User: The target is gamma-glutamylcyclotransferase, an AIG2-like protein from Eubacteriales.

Target sequence: MFYKKMKKRTTHLPLLYFAYGSNLHKEQMQIRCPDSVPLCRATVYDYILTFRGNRRGVGVADIIPTNKSQVEGALYRVSLRDLRNLDRYEGYPTLYRRYPIEVETEDGIKEAFVYRMNEEFTFAPPYEKYFHTISEGYDHWGINEEDLLTARQKVTNLILGKKAN

Starting minibinder: DKEEIKEIITEILEIIEEQLNELIRRLERSQDRRRRRRRSSHRRGSSSRRRTERNQEILRKIFFLLEIMDILEEMLEELN

Co-folded model of the target and the binder:
């Protein structure tokens, strides 16, 4: 009884989640995080979008610290239940981990959290279906796809020239 | 004894939840007080940077407490 009450109270925590990958796709996000509320577009400075191979070597979206760069994405308000669901989908803590991150919105600076891949994973391009999900998410939020296309091309070029690295 | 251990873990979980709720309220208040005043300037003042650092520290504490809760919930499950 006490334990059930505690969980119910904490499941409605108003945490801000910054999405930059496939969770930009609003229908996917609603399925993964039933309590989530899409809020607005957001920008993170001094990071750049890239793709790194998961445990199967398939590229998934990541952001890495990079001066004078930015990543466009979106904010969701999520519950504690949603956060636990996100952890499962992101393979926390072995694939991705959670970090505080400052984001800029139309309404000013907000403190959110973000998932970033652990540093041991190497660059790899994404499968087409996964990339398309991100691309559709960009359309849902009105985000220009140029940075997304550039991120994929950069990783593809790196793989083709692996001996030059 | 098994039942005594469960009681202790439950009391710790209650304390953690109270702390978690307080940290969340502090974060909400801090973010709600924000106003757009310096749109034309890229630079932020020292008080804005301190506020950002404080909010990030609150988030780190929230995440730490959530990890502790997960461990304690697993211990309770193993005792059943």
């Amino acid at each position: 009884m006490f334990y059930k009450k505690m969980k119910k109270r904490t499941t409605h925590l108003p945490l801000l989640y910054f999405a930059y990958g496939s969770n930009l796709h609003k229908e996917q996000m609603q399925i993964r995080c039933p309590d989530s509320v899409p809020l607005c577009r957001a920008t993170v400075y001094d990071y750049i979008l890239t793709f790194r191979g998961n445990r199967r070597g398939v590229g998934v979206a990541d952001i890495i610290p990079t001066n004078k760069s930015q990543v466009e994405g979106a904010l969701y308000r999520v519950s504690l239940r949603d956060l636990r669901n996100l952890d499962r989908y992101e393979g926390y803590p072995t694939l991705y981990r959670r970090y505080p991150i400052e984001v800029e919105t139309e309404d000013g600076i907000k403190e959110a959290f973000v998932y970033r891949m652990n540093e041991e994973f190497t660059f790899a391009p994404p499968y087409e279906k996964y990339f398309h999900t991100i691309s559709e998410g960009y359309d849902h939020w009105g985000i220009n796809e140029e940075d997304l296309l550039t991120a994929r091309q950069k990783v593809t070029n790196l793989i083709l020239g692996k001996k030059a690295n | 004894d098994k039942e005594e251990i469960k009681e202790i873990i439950t009391e710790i979980l209650e304390i953690i939840e109270e702390q978690l709720n307080e940290l969340i309220r502090r974060l909400e208040r801090s973010q709600d007080r924000r106003r757009r005043r310096r749109r034309s300037s890229h630079r932020r003042g020292s008080s804005s940077r301190r506020r950002t650092e404080r909010n990030q520290e609150i988030l780190r504490k929230i995440f730490f407490l959530l990890e502790i809760m997960d461990i304690l919930e697993e211990m309770l499950e193993e005792l059943n």

Advisor: All structures and outcomes here are computed predictions, with no measured affinity behind them.

User: Classify E17H+R39I+L66G against the starting baseline. Binder E17 touches target M6, R9 and T10, L66 touches target L80 and L83, and R39 has no steady partner.

Advisor: Strongly affinity-reducing, as predicted. H17 gains hydrogen bonds to target Y3 and T10, and I39 grazes E104, but G66 loses its contacts. Glycine probably costs both hydrophobic packing and helix stability.

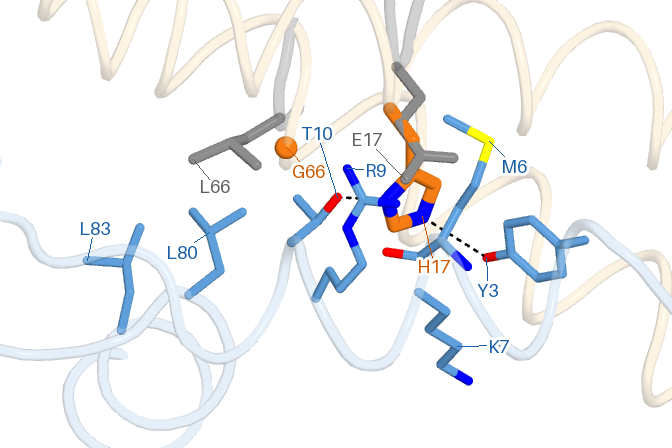
E17H and L66G with target Y3, M6, T10, L80 and L83, showing old side chains in gray, new in orange and the target in blue. Dashes in these pictures mark polar contacts in a single prediction; only those that persist from model to model count as bonds in the text.

User: What is the expected effect of E14N+R34K+T52D? E14 grazes target F2 and M6, R34 is free, and T52 hydrogen-bonds to target E102.

Advisor: Expected to diminish binding. N14 still grazes F2, and K34 pairs with target E111. However, D52 puts negative charge beside E102 and E111, which likely repel it.

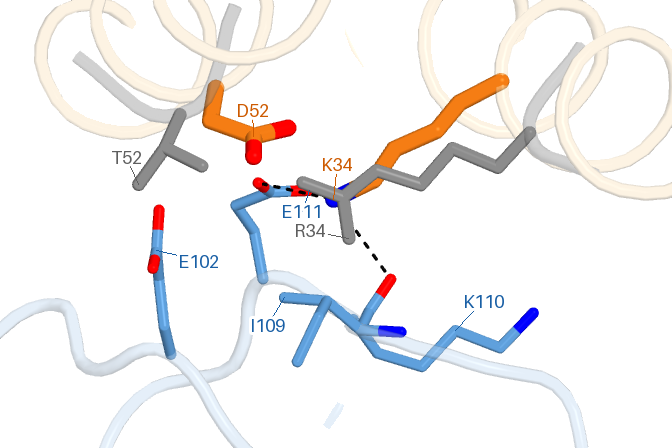
T52D and R34K with target E102, I109 and E111.

User: Is binding impaired by R36H+F63M+L76F? R36 hydrogen-bonds to the target backbone at T105 and E106, F63 lies against target R98 and F113, and L76 against Y3.

Advisor: Yes, in the prediction. H36 loses its hold, M63 keeps its partners and adds target Y99 and P100, and F76 moves to F2. The lost hydrogen bonds or aromatic ring could be responsible.

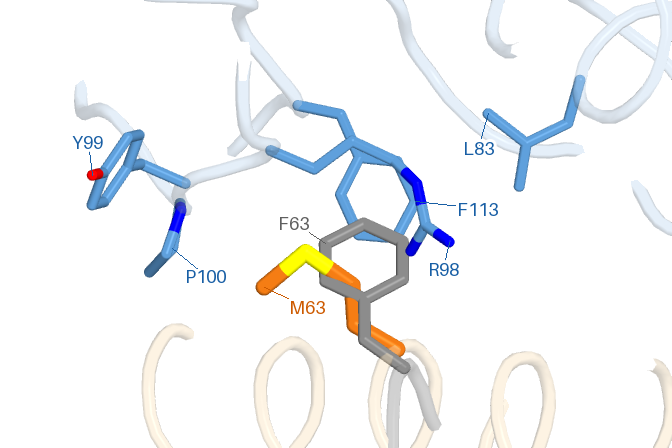
F63M with target R98, Y99, P100 and F113.

User: Can E14G+E17N+F63A out-bind the baseline? It replaces contacts with the target's first helix, R98 and F113.

Advisor: No, it is predicted to fall far short, with no reliable placement. Alanine removes a large packing surface, while glycine and asparagine may weaken the binder's first helix.

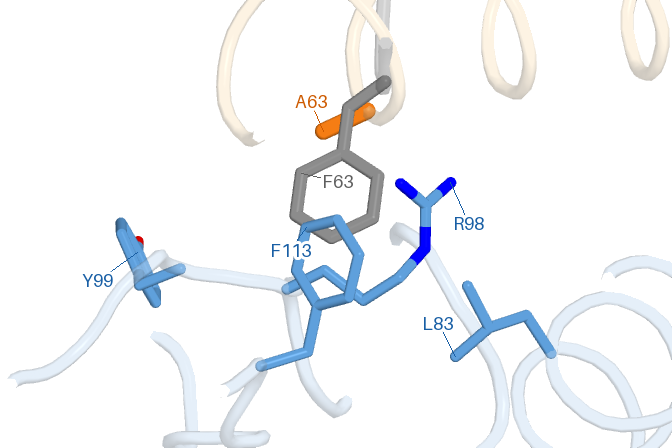
F63A with target L83, R98, Y99 and F113.

User: Classify E17Q+L20A+R44Q. E17 rests on the target's first helix, L20 has no steady partner, and R44 forms a salt bridge with target E102.

Advisor: Affinity-reducing in the model. Q17 only brushes that helix, A20 stays clear, and Q44 keeps a hydrogen bond to E102. Binder I24 also leaves target L13, so looser packing is a plausible cause.

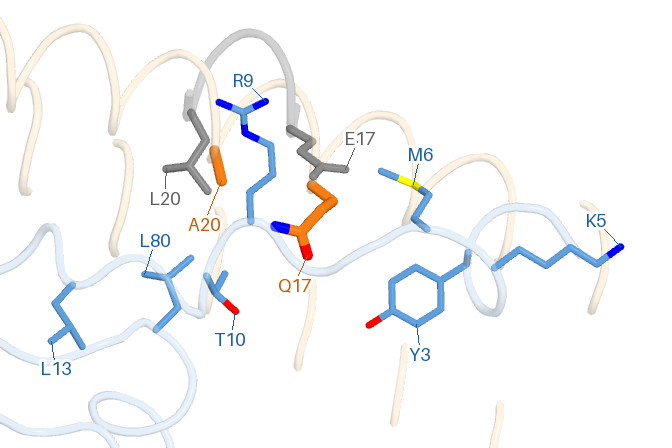
E17Q and L20A with target Y3, M6, T10 and L13.

User: What should E28I+R39K+F63R do? E28 touches target P14, R39 is free, and F63 meets target R98 and F113.

Advisor: It is expected to diminish binding sharply, and no convincing complex emerges. Replacing an aromatic ring with positive charge beside target R98 is one suspect.

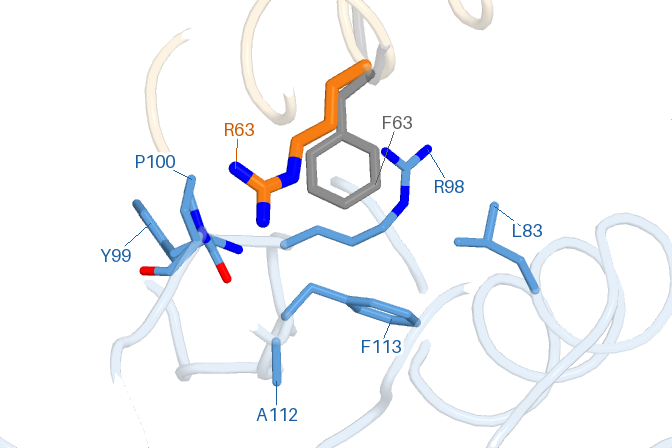
F63R overlaid on the earlier pose, with target R98 and F113.

User: Does T10W+R34K+T52S impair binding? Binder T10 touches target F2, R34 is free, and T52 bonds to target E102.

Advisor: Not at all; predicted binding is enhanced, making this the baseline. W10 covers target Y3 and M6, K34 grazes D107, and S52 hydrogen-bonds to both E102 and E111. A small hydroxyl seems to suit this acidic pair better than aspartate, though tryptophan may contribute too.

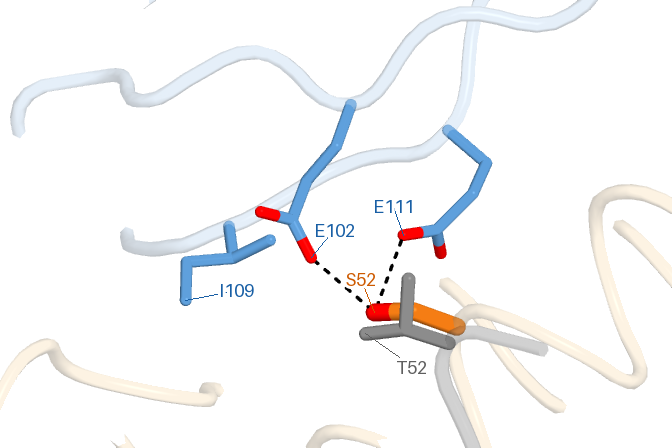
T52S with target E102, I109 and E111.

User: Can Q31L+R38F+E67N beat that baseline? Q31 hydrogen-bonds to target K110 and E111, E67 to target Y92, and R38 is free.

Advisor: No, the prediction is far worse and too uncertain to show contacts. Leucine cannot make glutamine's side-chain bond to the E111 backbone, which may matter.

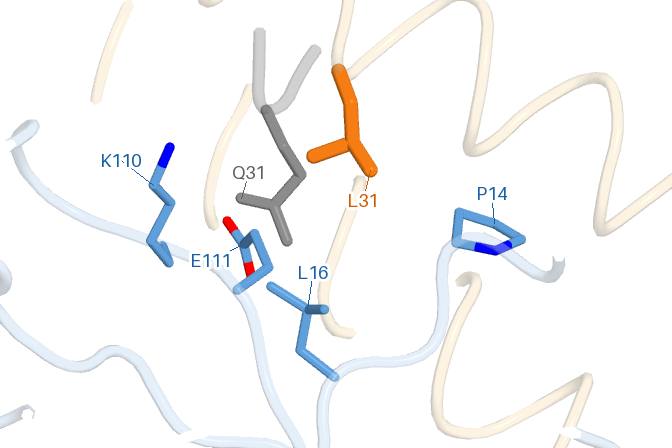
Q31L with target P14, L16, K110 and E111.

User: Classify E17R+I24V+K34A. E17 now barely reaches target M6 and R9, I24 meets target L13, and K34 grazes D107.

Advisor: Predicted to be affinity-reducing. R17 packs against target M6 and T10, V24 keeps L13, and A34 touches nothing. The binder shifts and loses salt bridges to E102 and E111, perhaps because arginine is unwelcome near target K7 and R9.

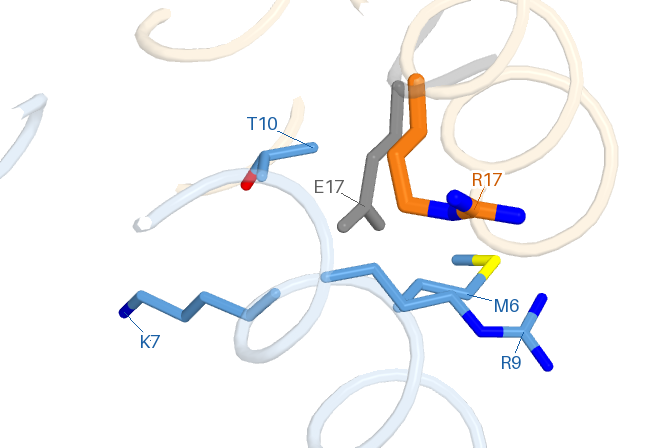
E17R with target M6, K7, R9 and T10.

User: What is expected of E14D+R44H+E67H? E14 grazes target F2 and M6, R44 holds target E102 and I109, and E67 bonds to Y92.

Advisor: Weaker predicted binding. D14 only skims target K5, and neither histidine finds a steady partner. The lost polar contacts may add up.

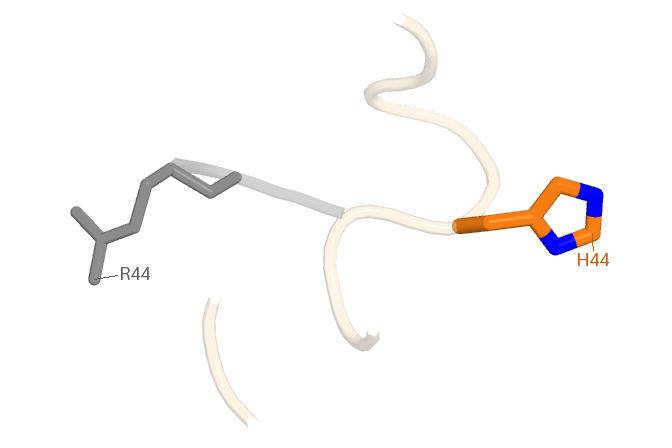
R44H with the old binder overlaid on the new pose and no target residue near enough to draw.

User: Is binding impaired by E28F+Q56N+E73V? E28 touches target P14, Q56 touches P100, and E73 pairs with target R84.

Advisor: Yes, severely, by prediction. F28 keeps P14, the shorter N56 barely reaches P100, and V73 trades the salt bridge for target Y3. The binder moves, and its Q31 and R35 lose packing on the target strand, possibly displaced by the bulky F28.

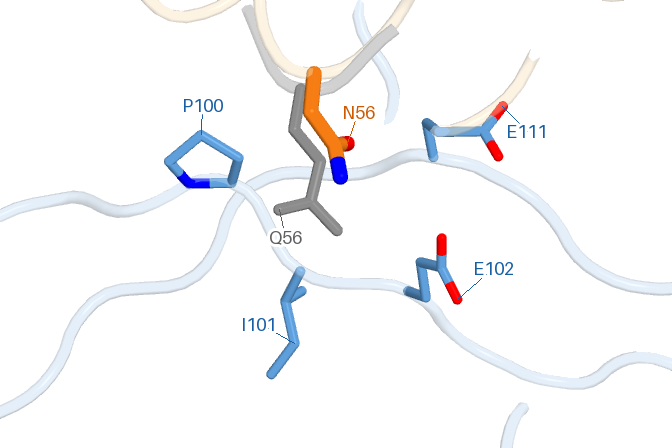
Q56N with target P100, E102 and E111.

User: Can L13Y+R35Y+E73W out-bind the baseline? Binder L13 touches target M6, R35 grips target I109 and E111, and E73 pairs with R84.

Advisor: No, it falls short in the model. Y13 and W73 find no steady partners, while Y35 keeps I109 but loses the E111 salt bridge. The added rings apparently fail to replace what is lost.

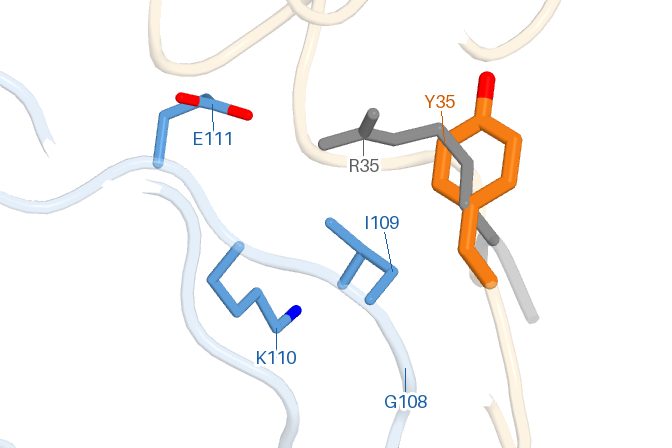
R35Y with target I109, K110 and E111.

User: Classify Q31E+L59F+F63H. Q31 bonds to target K110 and E111, L59 rests on P100 and E111, and F63 on R98 and F113.

Advisor: Predicted to be strongly affinity-reducing, with no dependable binding mode. E31 may repel target E111, F59 may crowd its site, and H63 is more polar than phenylalanine. Their effects cannot be separated.

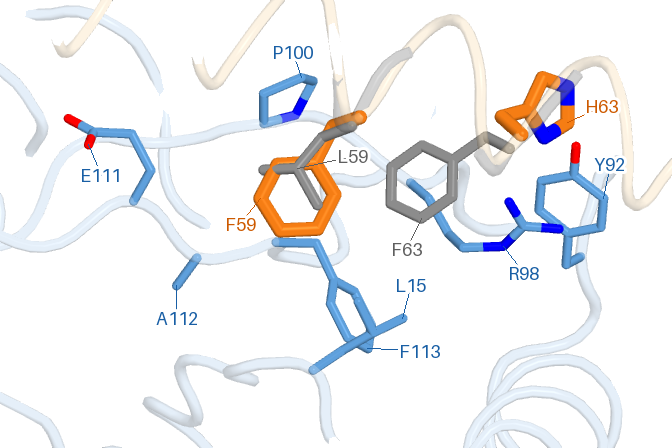
F63H and L59F overlaid on the earlier pose, with target R98, P100, E111 and F113.

User: What is the expected effect of W10K+E17L+N21E? W10 covers target Y3 and M6, E17 grazes M6 and R9, and N21 is free.

Advisor: Expected to enhance binding, so this becomes the baseline. K10 barely reaches Y3, but L17 nestles against target Y3, M6, K7 and T10, and E21 forms a salt bridge with R9. Hydrophobic packing beside a complementary charge probably outweighs losing the tryptophan and the bridge from binder E73 to target R84.

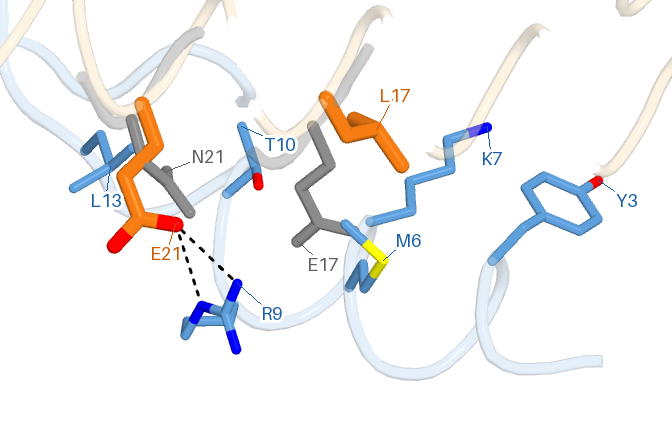
E17L and N21E with target Y3, M6, K7, R9 and T10.

User: Does R38F+R44E+L59I impair binding? R38 is free, R44 holds target E102 and I109, and L59 touches target P100, E111 and A112.

Advisor: No, predicted binding is about the same, and the baseline stays. I59 keeps leucine's partners, while F38 and E44 have none. The R44 salt bridge looks dispensable here, perhaps because binder R37 and S52 also engage E102 in the baseline.

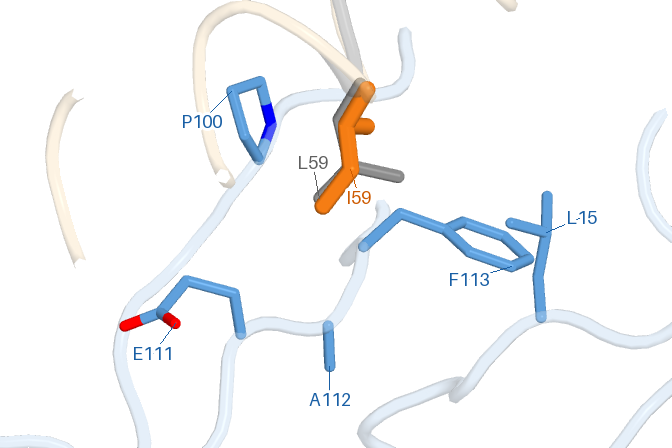
L59I with target P100, E111 and A112.

User: Can L27V+R44E+L66H out-bind the baseline? L27 grazes target L15, R44 holds E102 and I109, and L66 contacts target L83 and R84.

Advisor: No, it is predicted to fall short. V27 and E44 lose contact, and H66 sits against target L80 and L83. R44E appears tolerated in the previous variant, so suspicion falls on the shorter valine or the polar histidine among leucines.

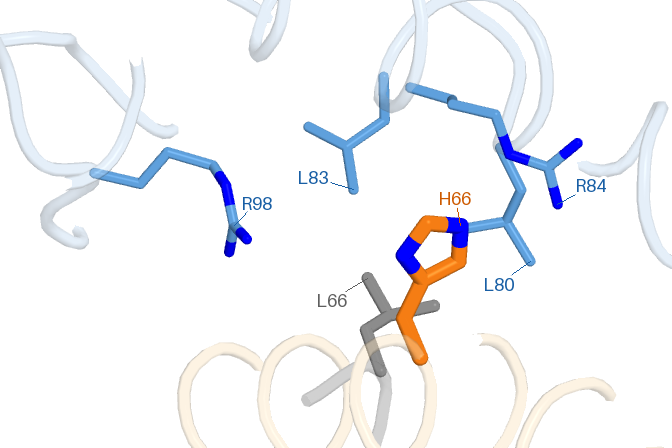
L66H with target L80, L83 and R84.

User: Which design is best overall, and what does this target want?

Advisor: The best carries T10K+E17L+N21E+R34K+T52S. It has a confident modelled interface and is predicted to bind far better than the start.

Final sequence: DKEEIKEIIKEILEIILEQLEELIRRLERSQDRKRRRRRSSHRRGSSSRRRSERNQEILRKIFFLLEIMDILEEMLEELN

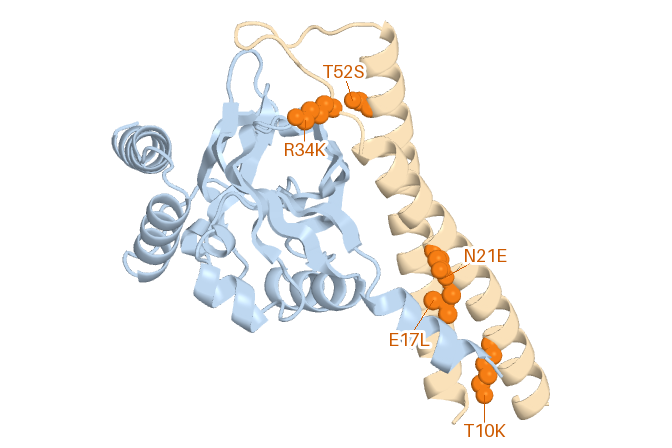
The final complex, with the target pale blue, the binder pale orange and changed side chains as orange spheres.

The predictions favor hydrophobic side chains on the binder's helices: L17 against target Y3 and M6, leucine or isoleucine at 59 against P100, F63 against R98 and F113, and L66 against L83. Every variant replacing F63 or L66 fares worse, although all carry other mutations too.

Around that packing, they favor acidic binder residues facing target bases, with E21 at R9 and D70 at R84. The target strand from I109 to E111, with nearby E102, suits hydrogen-bond donors and positive charge: binder Q31, R35 and S52.

They argue against acids at binder 31 or 52, small or polar residues at 63 and 66, and aromatic replacements that give up a salt bridge, as at 35 and 73.